# Mutating a minibinder against a Complex 1 LYR protein

The target is a Complex 1 LYR protein domain-containing protein from Pentapetalae, possibly just one domain of it.

Target sequence: MQKALRVYGQVLRLVRRLPKDSRPYYAKYARENFVNYRDVEVSDTQFLDELFLRAYNHSLWVLNKYSVDESTANKLKEICCG

Starting minibinder: SPEIIALLEAIEPKRRQLRTAMDEAMDQQEEIFLGGEEEGALSEEEEDALQEPAMEPVVEIVAELLSLLSRLKAAVAAQ

Structure prediction before any mutation:
């Protein structure tokens, strides 16, 4: 749960770097992807790790689409996969 | 088993509490990272310092749930 919230915060930091007109869309999208995490069994660590990996890969795809810098993507990778 | 039933009854309200606490933590993070009147109003260090206390209620509830789940696992294994 703490790791998930840190990942969410880093995704929002990435959303802040997007063009201003696109930020509301991607902020809503990020929240919707993390809401499903809210309903996951706390003790199911394998499922949680898979959910984090999917969230990371999707966020990376969005970042590449908008050419956001690599240092922020590497920070997200450390949090999600570390 | 009365112990297993009691543990399940304790776990359910904690799961609801966790859902609410997660929503509140996400709301606070949105304010920290996206809610500024000006872009970049806070340094990354200031943002990180605000993020940590925003997560504390969730961490506390998770610790309580893990304790209850550990006790449930032991009670089921003793069956």
């Amino acid at each position: 749960m703490q790791k998930a919230l840190r990942v969410y915060g880093q995704v929002l930091r990435l959303v802040r770097r997007l063009p201003k007109d696109s930020r509301p869309y991607y902020a809503k999208y990020a929240r919707e992807n993390f809401v499903n995490y809210r309903d996951v069994e706390v003790s199911d660590t394998q499922f949680l790790d898979e959910l984090f990996l999917r969230a990371y890969n999707h966020s990376l795809w969005v970042l590449n689409k908008y050419s956001v810098d690599e240092s922020t993507a590497n920070k997200l990778k450390e949090i999600c996969c570390g | 088993s009365p112990e297993i039933i009691a543990l399940l009854e304790a776990i359910e309200p904690k799961r609801r509490q966790l859902r609410t606490a997660m929503d509140e933590a996400m709301d606070q993070q949105e304010e920290i990272f996206l809610g500024g009147e000006e872009e970049g109003a806070l340094s990354e260090e200031e943002e990180d310092a605000l993020q940590e206390p925003a997560m504390e209620p969730v961490v506390e509830i998770v610790a309580e749930l893990l304790s209850l789940l550990s006790r449930l696992k032991a009670a089921v294994a003793a069956q």

All structures here are modelled, so every effect on binding is a prediction rather than a measurement.

Variant 1. Problem: Suppose the binder carries D to T at position 23, E to A at 39 and M to I at 55. Is it predicted to bind more poorly? Solution: No, about as well as before. T23 replaces a salt bridge to target R38 with a hydrogen bond, loop residue A39 loses a bridge to target R23, and I55 keeps target Q2 and L5 but loses R6. Neither bridge seems essential. The starting design remains our reference, the best so far.

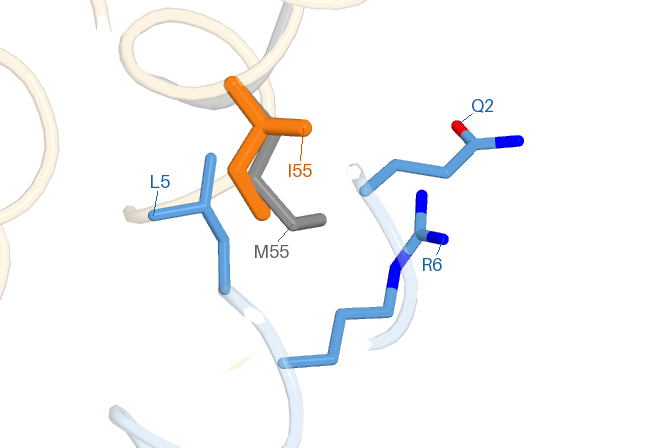
M to I at position 55 beside target Q2, L5 and R6, with the old side chain gray, the new one orange and target residues blue. In every panel, a dashed line is a polar contact in that particular model; the text follows the consensus of the predictions, so the two can differ.

Variant 2. Problem: Is predicted binding lower or higher after E to A at position 30, F to I at 33 and V to K at 58? Solution: Lower. In the reference, binder E30 bonds to target Y8 and R31, F33 covers target G9, L12 and R13, and V58 meets target M1 and L5. The variant cannot be placed reliably, so its contacts are unknown, and no single mutation can be blamed.

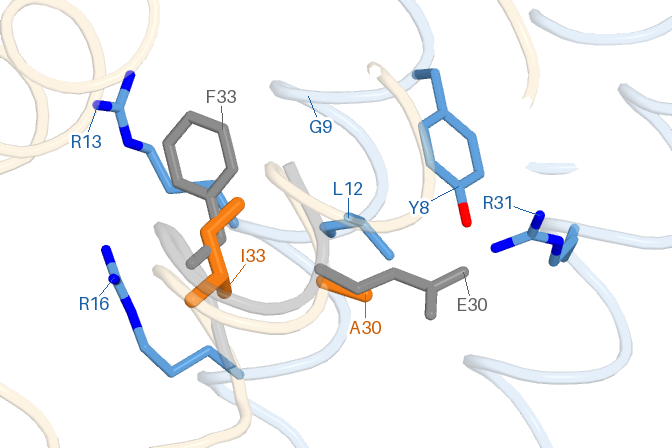
F to I at position 33 and E to A at 30, overlaid on the reference pose near target Y8, L12, R13 and R31.

Variant 3. Problem: Does M to I at position 55 alone make the modelled binder stick better? Solution: No, binding stays roughly where it was. On the second helix, the shorter, branched isoleucine loses target R6 but still rests against Q2 and L5. Methionine's extra reach appears dispensable.

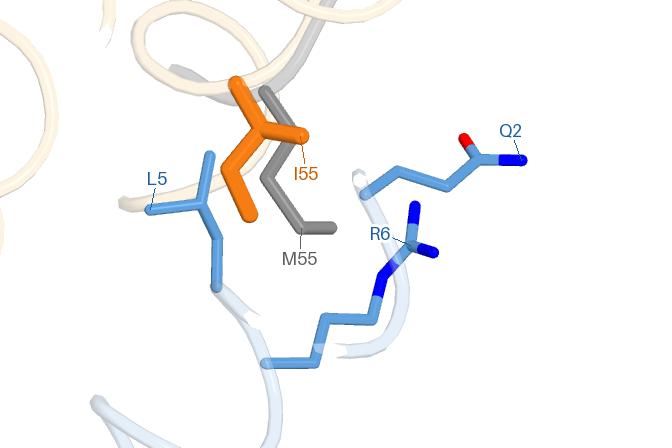
M to I at position 55, with target Q2, L5 and R6.

Variant 4. Problem: Suppose we have M to I at position 22, Q to I at 29 and M to D at 55. Is poorer binding expected? Solution: No, it is about the same. I22 loses target L5 and Y37, while I29 trades hydrogen bonds to the target backbone for contact with L5. D55 pairs with target R6 as binder E52 lets go of it. These gains and losses may cancel.

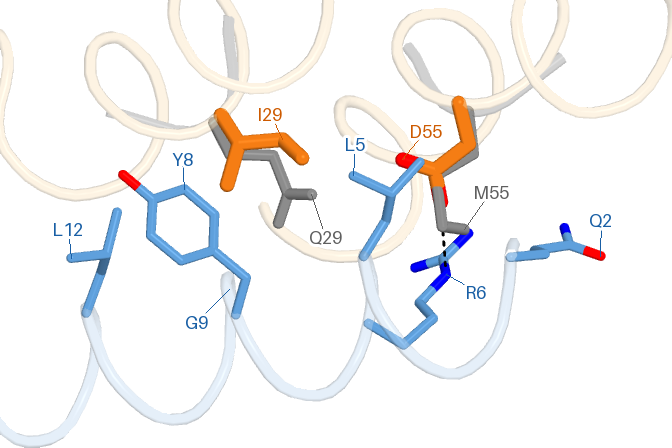
Q to I at position 29 and M to D at 55, near target L5, R6 and Y8.

Variant 5. Problem: Is computed binding lower or higher after D to Q at position 23, E to W at 47 and D to Q at 48? Solution: Lower. The original acids form salt bridges with target arginines: D23 with R38, E47 with R13 and R16, and D48 with R13. No dependable complex emerges for the variant. Lost charge pairing is a plausible cause, as is tryptophan's bulk.

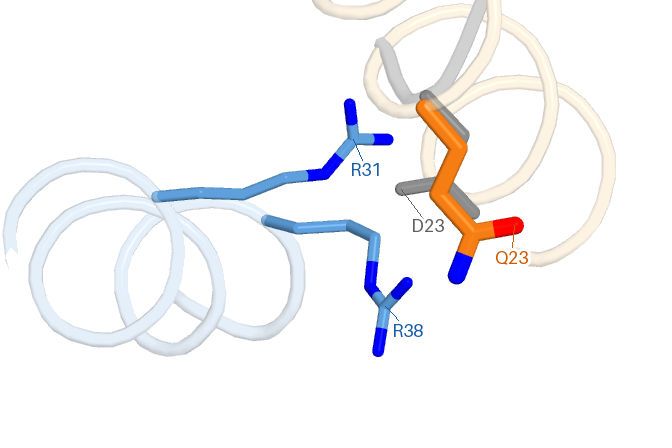
D to Q at position 23, overlaid on the reference pose beside target R31 and R38.

Variant 6. Problem: Does F to D at position 33 improve the predicted grip? Solution: No, it makes binding worse. The phenylalanine, late in the first helix, lies across target G9, L12 and R13; with aspartate, the binder's placement becomes uncertain. Despite the nearby arginines, this spot seems to need a nonpolar surface that a small acid cannot supply.

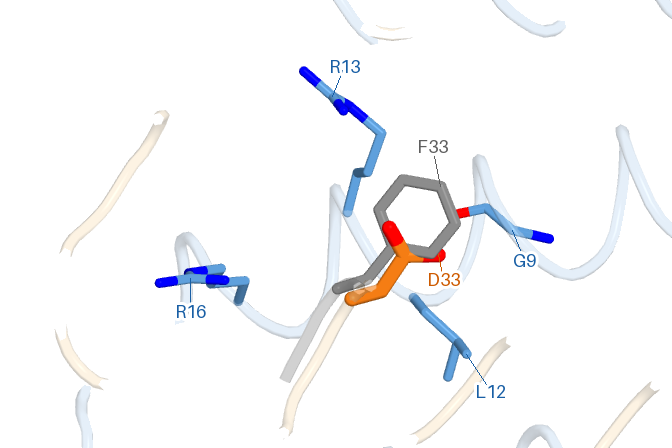
F to D at position 33, with target G9, L12, R13 and R16.

Variant 7. Problem: Suppose D to H at position 23 is present. Does modelled binding suffer? Solution: No, it is about as good as before. Histidine gives up the salt bridge to target R38 and adds a hydrogen bond to R31, again suggesting that this position can do without a negative charge.

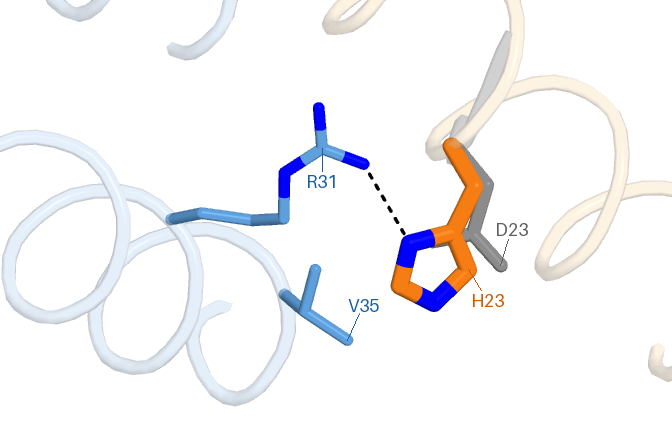
D to H at position 23 near target R31 and V35, with the old binder overlaid on the new pose.

Variant 8. Problem: Is predicted binding lower or higher after A to K at position 41, M to I at 55 and L to D at 69? Solution: Much higher, and this becomes the reference. Loop position 41 has no lasting target contact before or after, position 69 only grazes the target, and I55 made little difference alone. Elsewhere, binder D23 and E44 gain salt bridges to target R31 and K75, and binder L65 meets target V42. The mutated residues' own contacts do not explain so large a gain.

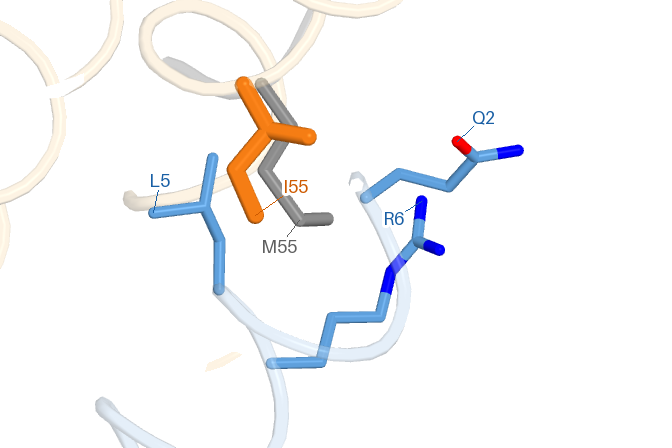
M to I at position 55, beside target Q2, L5 and R6.

Variant 9. Problem: Does D to T at position 23 help the new reference stick in the model? Solution: No, binding stays roughly level. Aspartate's bonds to target R31 give way to a threonine hydrogen bond with target R38, so one polar contact may substitute for another.

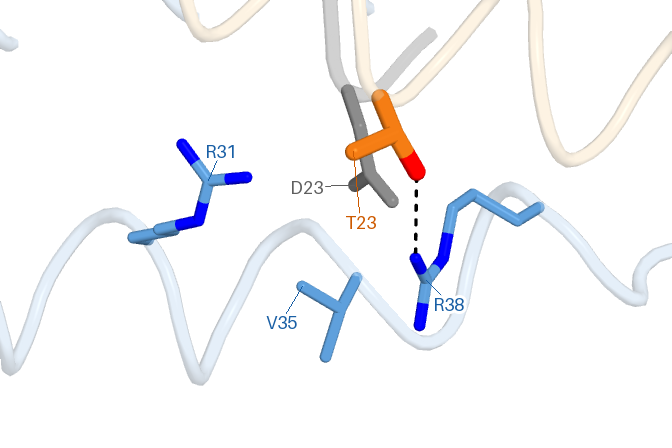
D to T at position 23, with target R31, V35 and R38.

Variant 10. Problem: Suppose the binder has E to Q at position 30. Is it predicted to be a poorer binder? Solution: No, about equally good. Glutamine loses target Y8 but stays against L12 and hydrogen bonds to R31 in place of the salt bridge. A neutral side chain of similar shape apparently suffices.

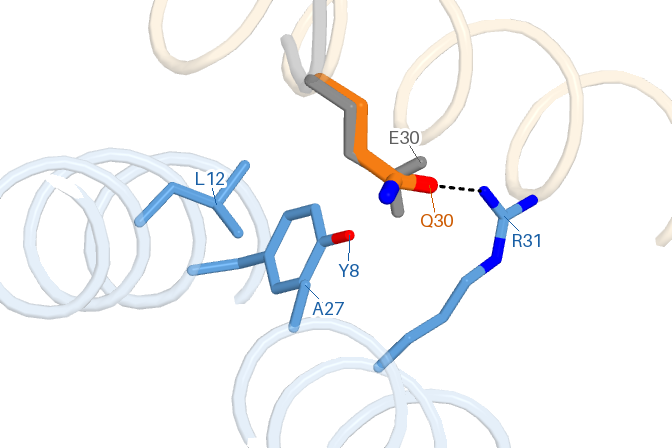
E to Q at position 30, among target Y8, L12, A27 and R31.

Variant 11. Problem: Is expected binding lower or higher after Q to Y at position 29, E to Y at 44, D to Y at 48 and L to K at 66? Solution: Lower. Y29 lies against target L5, Y8 and G9, but neighbouring binder E30 loses its packing against target Y8 and L12. Y44 and Y48 forfeit salt bridges to target K75 and R13, and K66 loses target S43. Crowding and lost charge pairing could both contribute.

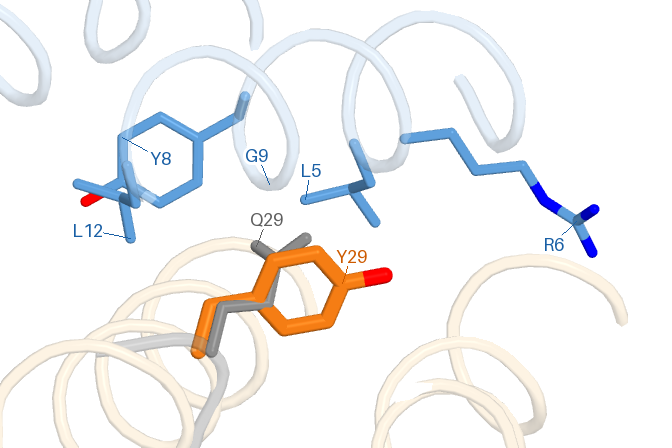
Q to Y at position 29, near target L5, Y8, G9 and L12.

Variant 12. Problem: Do R to T at position 15, L to V at 18, M to E at 26 and V to L at 62 strengthen predicted binding? Solution: No, they make it far worse. In the reference, positions 15 and 18 only brush the target, V62 touches target M1 and V42, and M26 nestles among target L5, Y8, R31 and F34. Putting a charge in that largely nonpolar site is a likely culprit, but the mutation is not tested alone, and the variant yields no trustworthy arrangement.

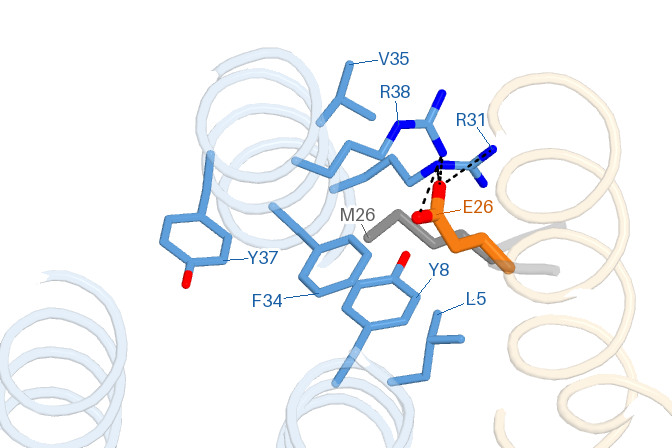
M to E at position 26, among target L5, Y8, R31 and F34.

Variant 13. Problem: Suppose V to T at position 59 is present. Does computed binding weaken? Solution: No, it becomes far stronger, and T59 joins the reference. Both side chains sit against target Q2 from the second helix. Threonine's hydroxyl may suit that polar neighbour, though no new hydrogen bond appears there. Elsewhere, binder D48, I55 and V58 gain target K75, R6 and M1 respectively, while binder D23 loses target R31. The contacts only partly explain the size of the gain.

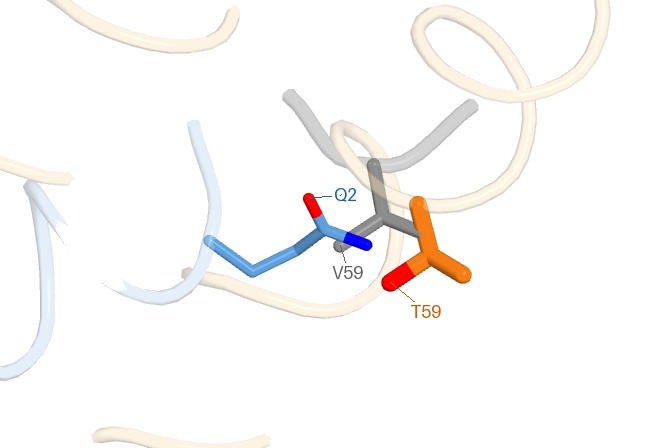
V to T at position 59, beside target Q2.

Variant 14. Problem: Is modelled binding lower or higher after Q to A at position 17, D to T at 23, Q to I at 29 and F to M at 33? Solution: Higher, and all four mutations carry forward. Position 17 stays out of contact, and T23 holds target R38 by a hydrogen bond instead of a salt bridge. I29 drops a hydrogen bond but keeps target L5 and Y8, while M33 retains target L12, R13 and R16. Binder M26 also reaches target V35. A better nonpolar fit may be responsible, but the credit belongs to the set.

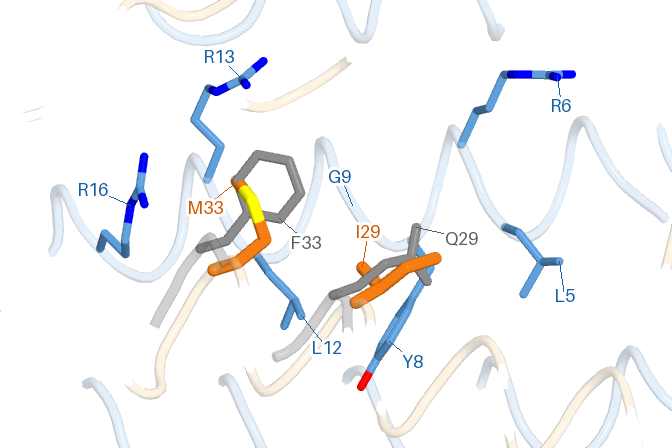
F to M at position 33 and Q to I at 29, near target L5, Y8, L12, R13 and R16.

Variant 15. Problem: Does E to A at position 12 make the binder stick better in the prediction? Solution: No, binding is essentially unchanged. Neither side chain at this first-helix position engages the target steadily, and the reference keeps E12.

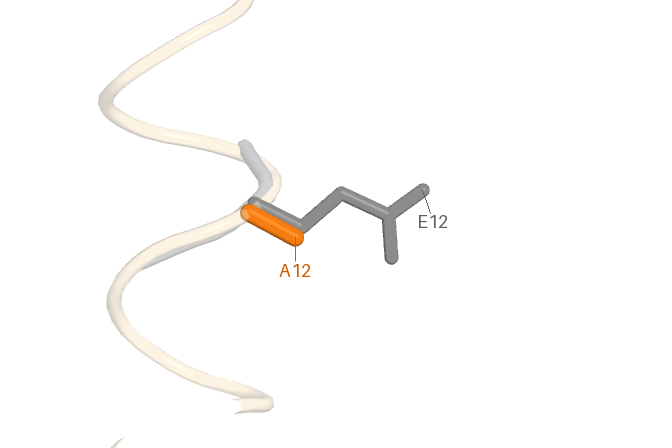
E to A at position 12, with no target residue near enough to draw.

Variant 16. Problem: Suppose we add R to T at position 19, T to W at 23 and V to Y at 58. Is a poorer binder predicted? Solution: Yes, a far poorer one. T19 loses the salt bridge to target D39, and W23 swaps a hydrogen bond to target R38 for contact with R31 and V35. Y58 still touches target M1 and L5, but binder M22 loses both and binder L18 loses M1. The large rings may be prying their neighbours away.

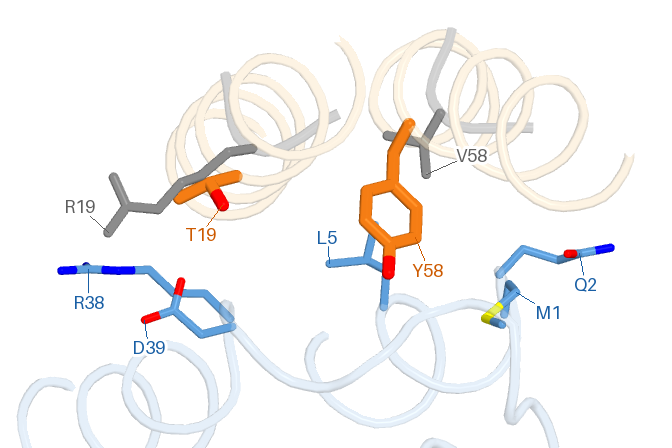
V to Y at position 58 and R to T at 19, with target M1, L5, R38 and D39.

Variant 17. Problem: Is predicted binding lower or higher after M to A at position 22, D to E at 48, V to N at 58 and D to N at 69? Solution: Much lower. A22 no longer reaches target L5, N58 leaves target M1 and L5, and E48 loses target Q10, R13 and K75 despite keeping its charge. N69 only skims the surface. The whole binder shifts, perhaps because its nonpolar hold on target M1 and L5 has thinned.

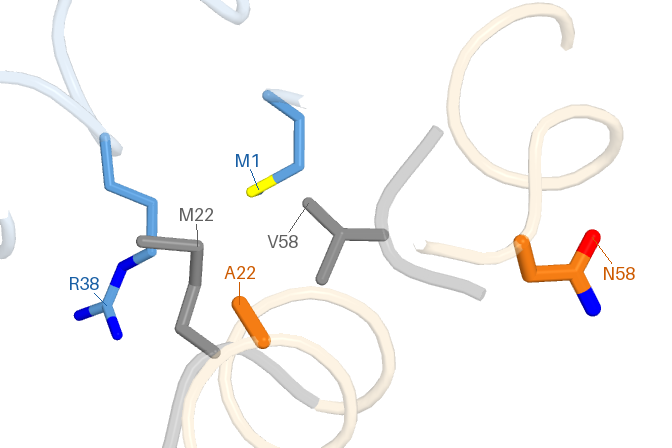
M to A at position 22 and V to N at 58 near target M1 and R38, with the old binder overlaid on the new pose.

The best design overall is variant 14, which includes the mutations of variants 8 and 13 and is predicted to bind far better than the start.

Final sequence: SPEIIALLEAIEPKRRALRTAMTEAMDQIEEIMLGGEEEGKLSEEEEDALQEPAIEPVTEIVAELLSLDSRLKAAVAAQ

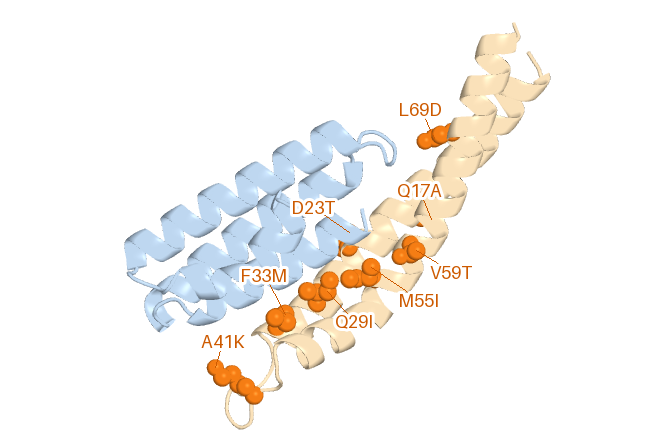
The final complex, with the target pale blue, the binder pale orange and side chains that differ from the start as orange spheres.

What does this target want? The predictions favor a nonpolar core of moderately sized side chains: binder M22 and V58 over target M1 and L5, binder M26 and I29 around target Y8, and methionine or phenylalanine at position 33 against target L12. They also favor threonine at 59 beside target Q2, the only mutation to give a large gain alone. Around that core, the best model pairs binder E47 and D48 with the target's basic patch at R13, R16 and K75, and binder R19 with target D39. Binder K41, I55 and D69 help as a group for unclear reasons, while positions 23 and 55 tolerate several side chains.

The predictions argue most directly against aspartate at binder position 33. Less certainly, because these mutations come bundled with others, they disfavor an acid at 26, alanine at 22, a charged, polar or bulky replacement for V58, and stripping the acids from positions 44, 47 and 48.